The site on this ubiquitin-like domain-containing protein poses a mixed chemical problem. Its strands display nonpolar side chains, while the adjoining loops offer exposed backbone, hydroxyl groups and acids. A binder has to cover the former without leaving the polar groups stripped of water and unpaired.

Target: MFEEDEFDEDLEDVAEKTPSISAKTPIPPPVVKGKKINLFFMSTIGPGEKKEKLGINTGNRVGDIKTTVGNLFGLNSPDFHLSYGGVTMDEANPLQDYDVGDGDTVLLIPASTAG

Starting minibinder, 66 residues: MITVEELLRLLRENGYRLDDADDPEEFAREVLERQRKYGGREKSPDQIVREFYYQYLFEIRKARRS

The two are predicted to dock like this:
């Protein structure tokens, strides 16, 4: 009788009340001046994709964020890429080069072959 | 740099379907423009196709969860 709609809302509500994630995954200092924002990081693989919220500074280097995100999802940095708006973000650049905004979603996309 | 036509062909050849998109050519053009502007380092055609497909799935699922 009840459908999946209520299920999704319950998960989001619980996640907002326990902000422990940002305290466990330190990110190195930003490399340029930026702003503090919250981003959702989402795995797009399979029907059970995970979504994690993380507070970051847009001046942080993408590679540093990638390491922290990898620890959250149990993935090694070479095994995935961070993609925003269909563009894989370069690890050497600060996040703000890609015009990411507060509350946006960044996708974790599996890397094909490292090489 | 691959073209919109080449991207759509590679998607089809790899079994990625865009049947739900109203204008897959326009969507592909927008994504490729962003990749040209922000992509920097080069990516293989396979990775370009995968990045596009995952973004497309995200947009479709987001639209359907309303």

Initially, the binder's second helix meets the target's Gly85–Gly86 loop, Tyr98 and Asp99, while its third helix crosses the strands. Each candidate carries swaps in the template, meaning the best binder so far, and is compared with it. All structures and binding changes are computed, not measured in the laboratory.

## Candidate 1

The Leu57Arg variant is predicted to bind about as well as the template. Neither side chain makes steady contact with the target, which probably explains the indifference. The swap is not kept.

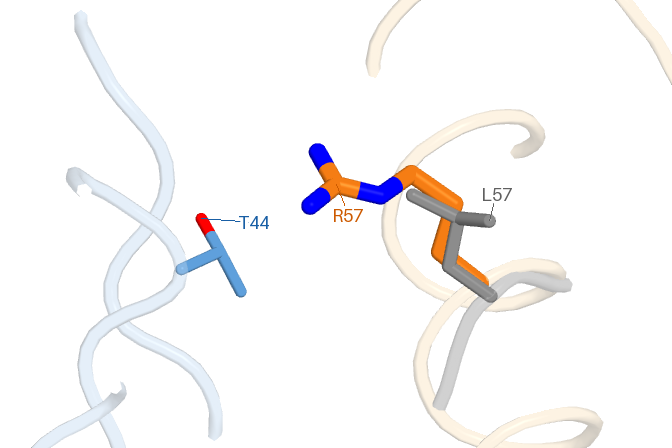
Leu57Arg beside target Thr44, with the old side chain gray, the new one orange and target residues blue. Only one of the repeated predictions is pictured each time, with dashes for its possible hydrogen bonds; the text follows the consensus of the predictions, so the two can differ.

## Candidate 2

Arg34Val + Tyr38Asn + Lys43Arg + Phe58Leu weakens predicted affinity and is discarded. In the template, Arg34 hydrogen-bonds to the target's Gly85 backbone, Tyr38 engages Tyr98 and Asp99, and Phe58 covers Met42, Thr105 and Leu107. Shortening all three may cost these contacts, but the variant cannot be placed reliably.

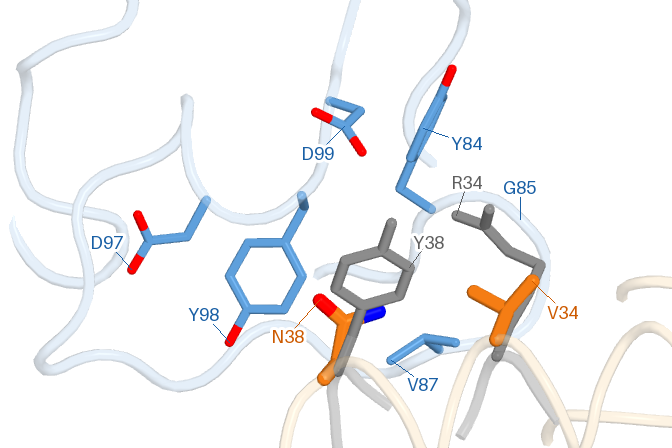
Tyr38Asn and Arg34Val, overlaid on the earlier pose, with target Gly85, Tyr98 and Asp99.

## Candidate 3

Incorporating Arg34Glu + Glu51Leu + Tyr54Phe is expected to reduce affinity, so the template stands. The new pose is uncertain. Leucine cannot reproduce Glu51's hydrogen bond to target Thr88, and Glu34 cannot donate to the Gly85 backbone as arginine does. Phenylalanine preserves the ring that lies against target Thr44, Ile109 and Pro110, though its individual effect is unknown.

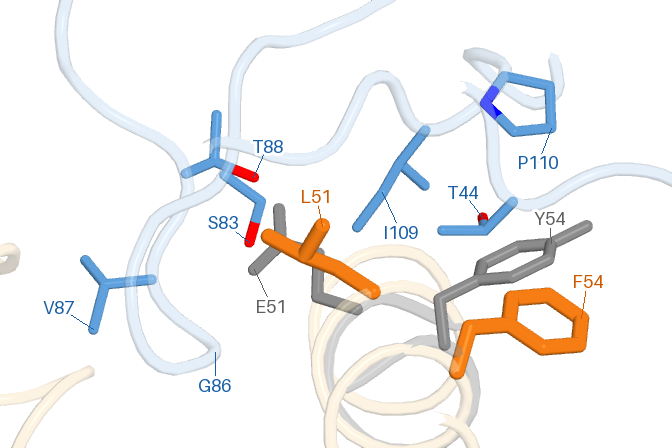
Tyr54Phe and Glu51Leu, overlaid on the earlier pose, with target Thr88, Ile109 and Pro110.

## Candidate 4

Gln35Lys + Tyr38Pro + Lys43Gly + Asp46Ile leaves the modelled hold on the target looser and is dropped. No dependable pose emerges. The swaps replace Gln35, which bonds to the target's Gly86 backbone, and remove the Tyr38 ring. Proline may also distort the second helix.

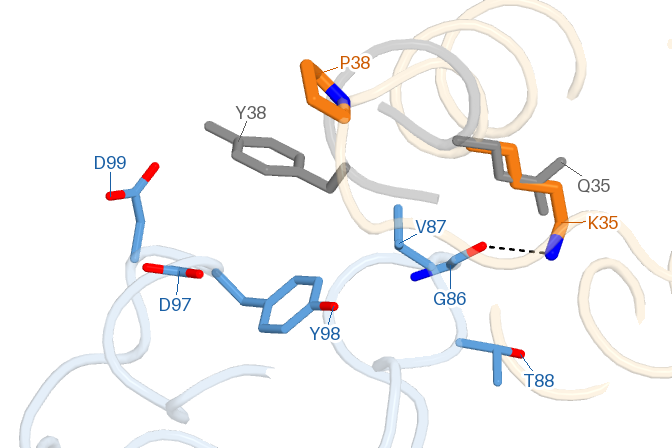
Gln35Lys and Tyr38Pro with target Gly86, Val87, Tyr98 and Asp99.

## Candidate 5

The Leu11Ala + Arg50Ile variant is predicted to bind more tightly and becomes the template. Arg50 donates a hydrogen bond to the target's Pro110 backbone and touches Ser112. Ile50 gives up the bond, keeps Ser112 and adds packing against Ile109. This nonpolar match is the likelier source of the gain, since position 11 lies off the interface, but the swaps are not tested separately.

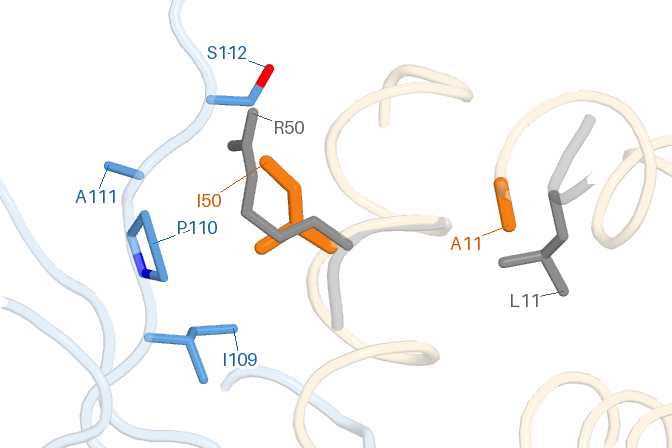
Arg50Ile and Leu11Ala, with target Ile109, Pro110 and Ser112.

## Candidate 6

Ile50Val + Glu51Gln + Tyr54Glu + Gln55Gly greatly weakens predicted affinity and is rejected. With no credible pose, the cause is a matter of inference. Glutamate would put a charge where Tyr54 covers the target's nonpolar Ile109 and Pro110, and glycine removes the Gln55 amide that bonds to its Gly86 backbone.

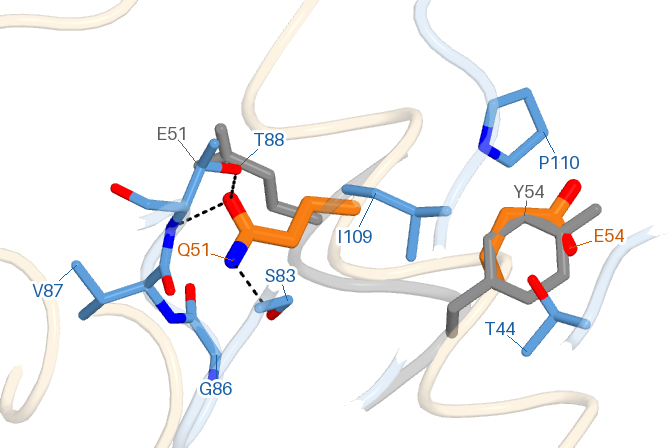
Glu51Gln and Tyr54Glu with target Thr88, Ile109 and Pro110.

## Candidate 7

Incorporating Gln47Leu + Gln55Ser + Arg61Asn is expected to reduce affinity sharply, and the template stays. Three polar links are at stake: Gln47 to the target's Ser112 backbone, Gln55 to its Gly86 backbone, and Arg61's salt bridge with Glu49. The replacements lack the necessary polarity, reach and charge, respectively, although their positions are unresolved.

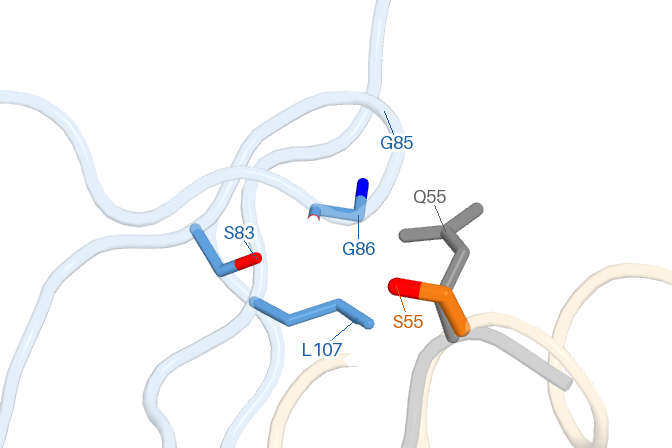
Gln55Ser with target Ser83, Gly85, Gly86 and Leu107.

## Candidate 8

Phe58Tyr leaves the modelled hold about as it was and is not adopted. The ring still rests on target Met42, Thr105 and Leu107, and the added hydroxyl bonds to Thr105. That bond may merely repay the cost of taking the hydroxyl out of water.

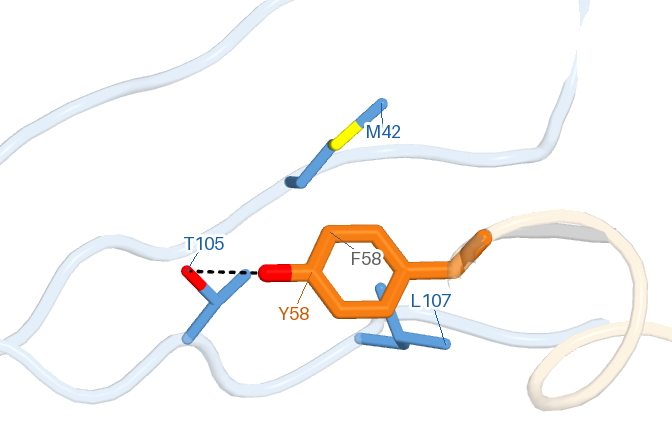
Phe58Tyr with target Met42, Thr105 and Leu107.

## Candidate 9

The Gln55Asn variant is predicted to bind more weakly than the template and is set aside. Gln55 lies against target Gly85 and Gly86, bonding to the latter's backbone. Asparagine offers the same amide on a chain one carbon shorter, yet gives no trustworthy pose. This isolated swap suggests that reach matters here.

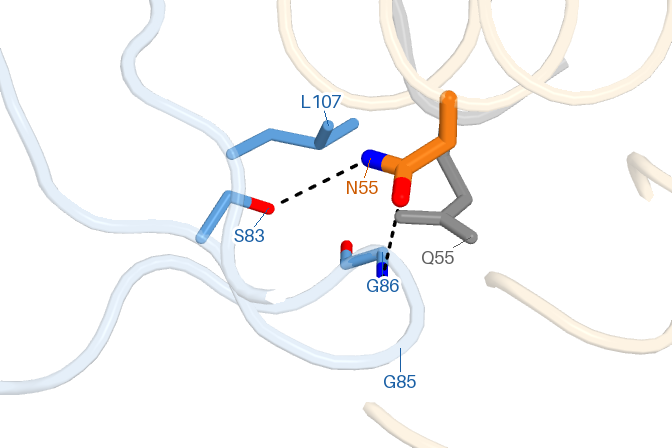
Gln55Asn with target Gly85, Gly86 and Leu107.

## Candidate 10

Tyr38Asn + Asp46Ala + Phe58Tyr weakens predicted affinity severely and is not kept. The variant's placement is unreliable. Phe58Tyr is neutral alone and Asp46 only grazes target Ser112, so suspicion falls on losing Tyr38's contacts with Tyr98 and Asp99.

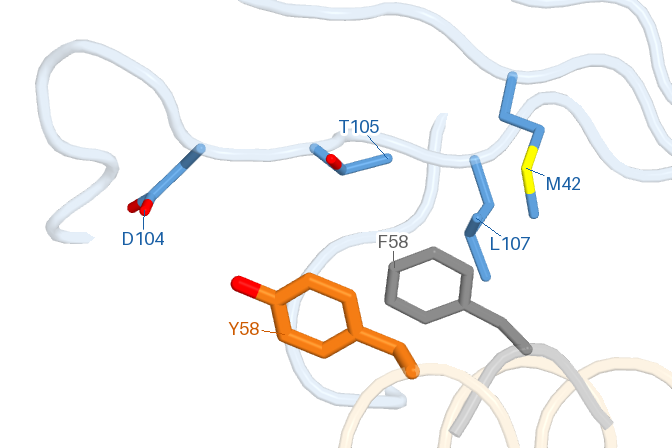
Phe58Tyr with target Met42, Asp104, Thr105 and Leu107.

## Candidate 11

Incorporating Gln35Ser + Ile50Leu + Tyr54Arg is expected to cut affinity substantially, leaving the template in place. No convincing pose is found. Serine may be too short to reach the target's Gly86 backbone, and arginine, like glutamate earlier, brings charge to the largely nonpolar patch under Tyr54.

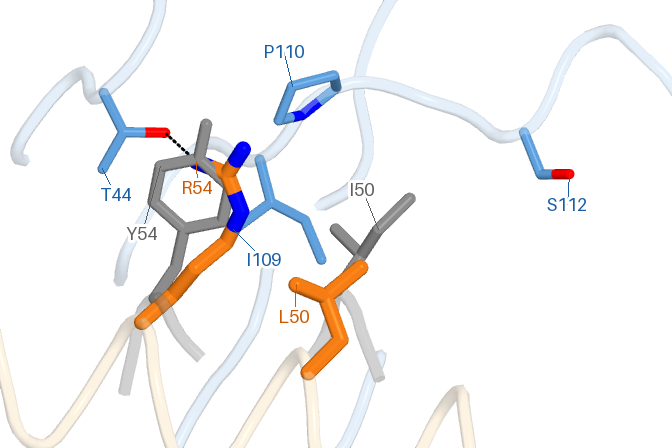
Tyr54Arg and Ile50Leu with target Thr44, Ile109, Pro110 and Ser112.

## Candidate 12

Tyr38Met + Ser44Ile leaves the modelled hold far looser and is discarded. The new contacts cannot be established. Methionine has neither a ring to set against target Tyr98 nor a hydroxyl for Asp99. Ser44 hardly meets the target, but it may cap the binder's third helix, a role isoleucine fills poorly.

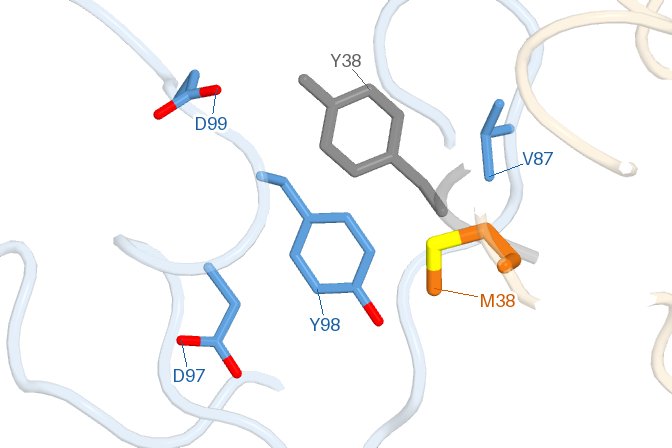
Tyr38Met, overlaid on the earlier pose, with target Val87, Tyr98 and Asp99.

## Candidate 13

The Asp46Pro + Gln47Phe + Gln55Met variant is predicted to bind much more weakly and is dropped. Its pose is indeterminate, but neither replacement for glutamine can donate a side-chain hydrogen bond to the target backbone at Ser112 or Gly86. Methionine roughly matches Gln55 in length, hinting that the amide matters as well as reach.

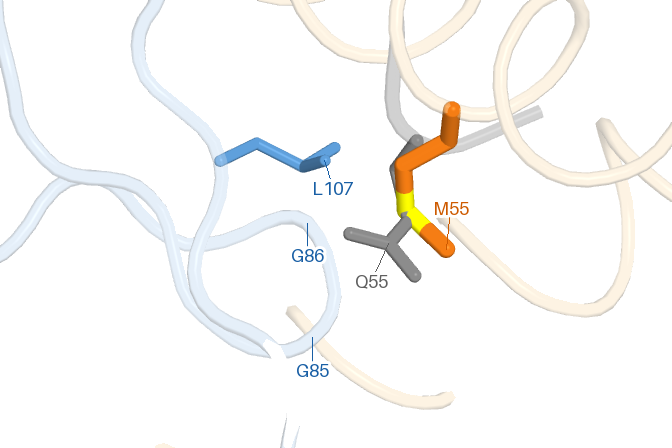
Gln55Met with target Gly85, Gly86 and Leu107.

## Candidate 14

Asp23Ala + Gly40Leu + Glu51Asn improves predicted affinity, and all three swaps enter the template. Asn51 keeps glutamate's bond to target Thr88 and its packing on Ile109, while adding packing and a backbone hydrogen bond at Gly86. An amide can both donate and accept, which plausibly suits this loop.

Leu40 brushes target Val87, and position 23 stays off the interface. The binder's Gln47 also gains bonds to His81 and the Pro110 backbone. No single swap can be credited.

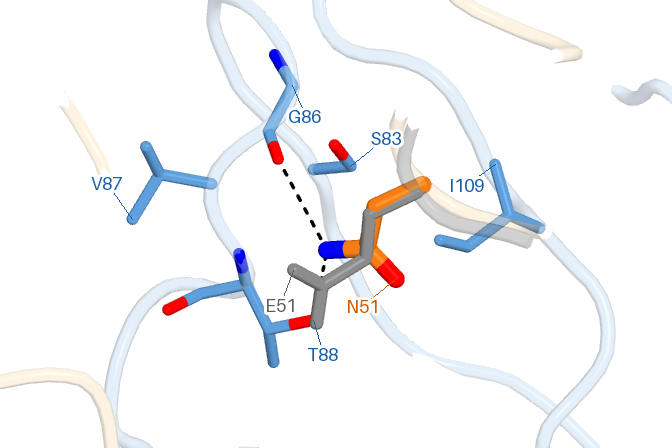
Glu51Asn with target Gly86, Thr88 and Ile109.

## Candidate 15

Incorporating Glu42Ala + Val49Ala + Phe58Tyr is expected to reduce affinity, so none is retained. In this template, Glu42 bonds to both the side chain and backbone of target Thr88, whereas alanine makes no steady contact. Asn51 also loses its bond to Gly86, and Ile50 its packing on Pro110. These losses apparently outweigh Tyr58's bond to Thr105 and new packing by Lys43 on Thr88.

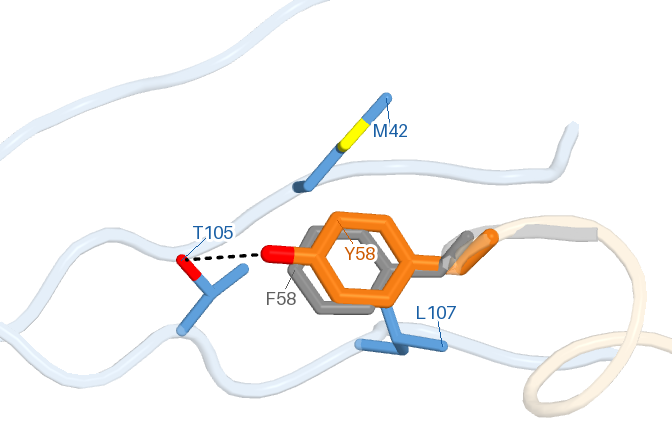
Phe58Tyr with target Met42, Thr105 and Leu107.

## Candidate 16

Asp22Val + Gln47Arg + Phe58Tyr loosens the modelled hold and is rejected. Gln47 fits against target His81, Ala111 and Ser112, bonding to His81, Ser112 and the Pro110 backbone. The longer arginine only skims the surface, which is the likeliest cause. Asn51 gains a bond to target Ser83 but loses its Gly86 bond and Ile109 packing.

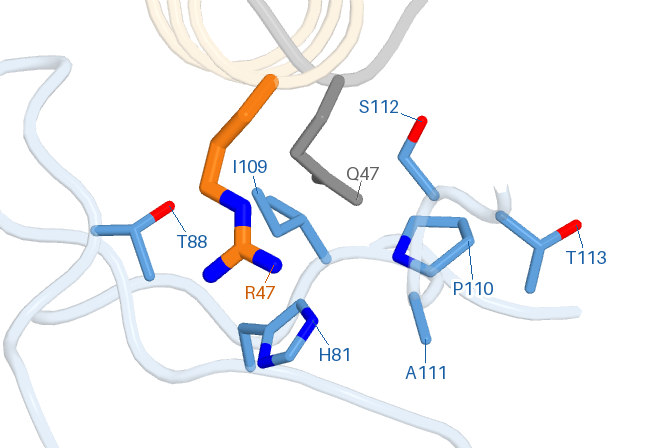
Gln47Arg with target His81, Pro110, Ala111 and Ser112.

## Candidate 17

The Asn14Met + Leu57Arg + Phe58Tyr + Ser66Gln variant is predicted to bind more tightly and replaces the template. Tyr58 again bonds to target Thr105 and Arg57 lightly touches Thr44, while Gln47 loses its bond to His81. Positions 14 and 66 make no steady contact. Leu57Arg and Phe58Tyr are each neutral alone in earlier templates, so the contacts do not readily explain the gain.

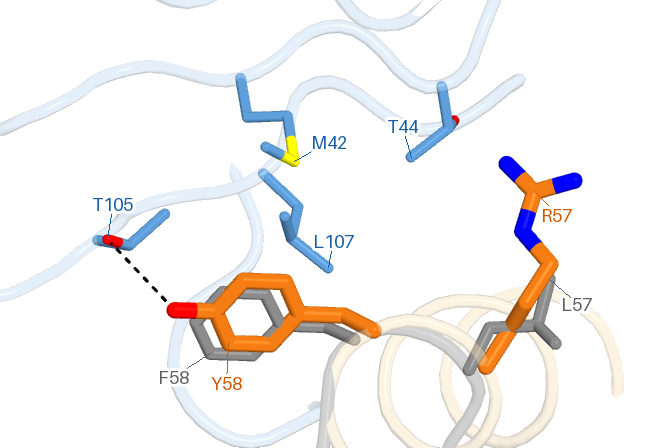
Phe58Tyr and Leu57Arg with target Met42, Thr44, Thr105 and Leu107.

## Candidate 18

Arg41Pro improves predicted affinity and is carried forward. Arg41, in the loop between the binder's second and third helices, has no lasting contact with the target, whereas proline packs against Thr88 and Asp90. The gain probably reflects this added surface, and perhaps a stiffer loop.

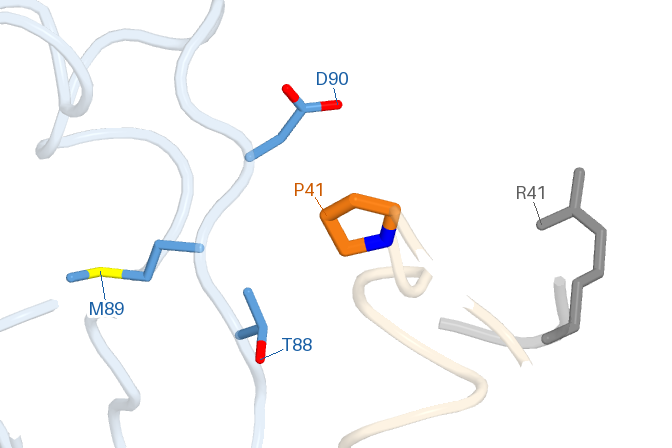
Arg41Pro, with the old binder overlaid on the new pose, beside target Thr88, Met89 and Asp90.

## What the target wants

Candidate 18 is the best design overall, combining the swaps from candidates 5, 14, 17 and 18. Its interface is modelled with confidence, and it is predicted to bind far more tightly than the starting design.

Final sequence: MITVEELLRLAREMGYRLDDADAPEEFAREVLERQRKYGLPEKSPDQIVINFYYQYRYEIRKARRQ

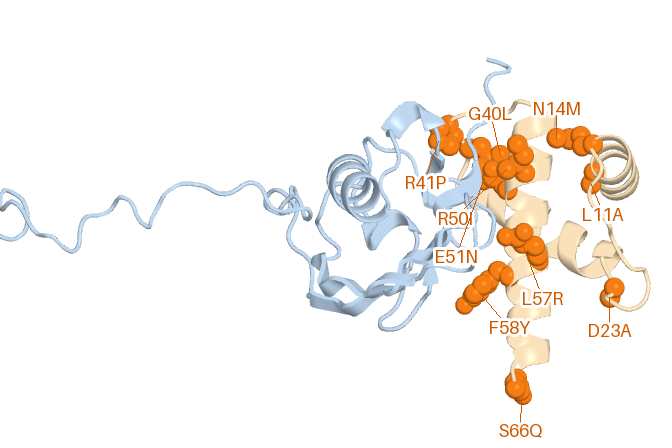
The final complex, with the target pale blue, the binder pale orange and side chains that differ from the start as orange spheres.

The predictions favor nonpolar cover over the target's strands. On the binder, this means Ile50 against Ile109, Tyr54 over Ile109 and Pro110, and phenylalanine or tyrosine at 58 over Met42, Thr105 and Leu107.

Around that core, they favor hydrogen-bonding side chains of the proper length. Gln35, Asn51 and Gln55 meet the target's Gly86 backbone, Arg34 meets Gly85, and Gln47 meets the backbone of Pro110 and Ser112. At the edges, Tyr38 pairs with target Tyr98 and Asp99, Leu40 and Pro41 pack along Val87, Thr88 and Asp90, and Arg61 and Arg65 form salt bridges with Glu49.

The modelling argues most directly against shortening Gln55. Replacing Tyr38 or Gln47, placing a charge at 54 and trimming Glu42 also appear unfavorable, although that evidence comes only from combined swaps.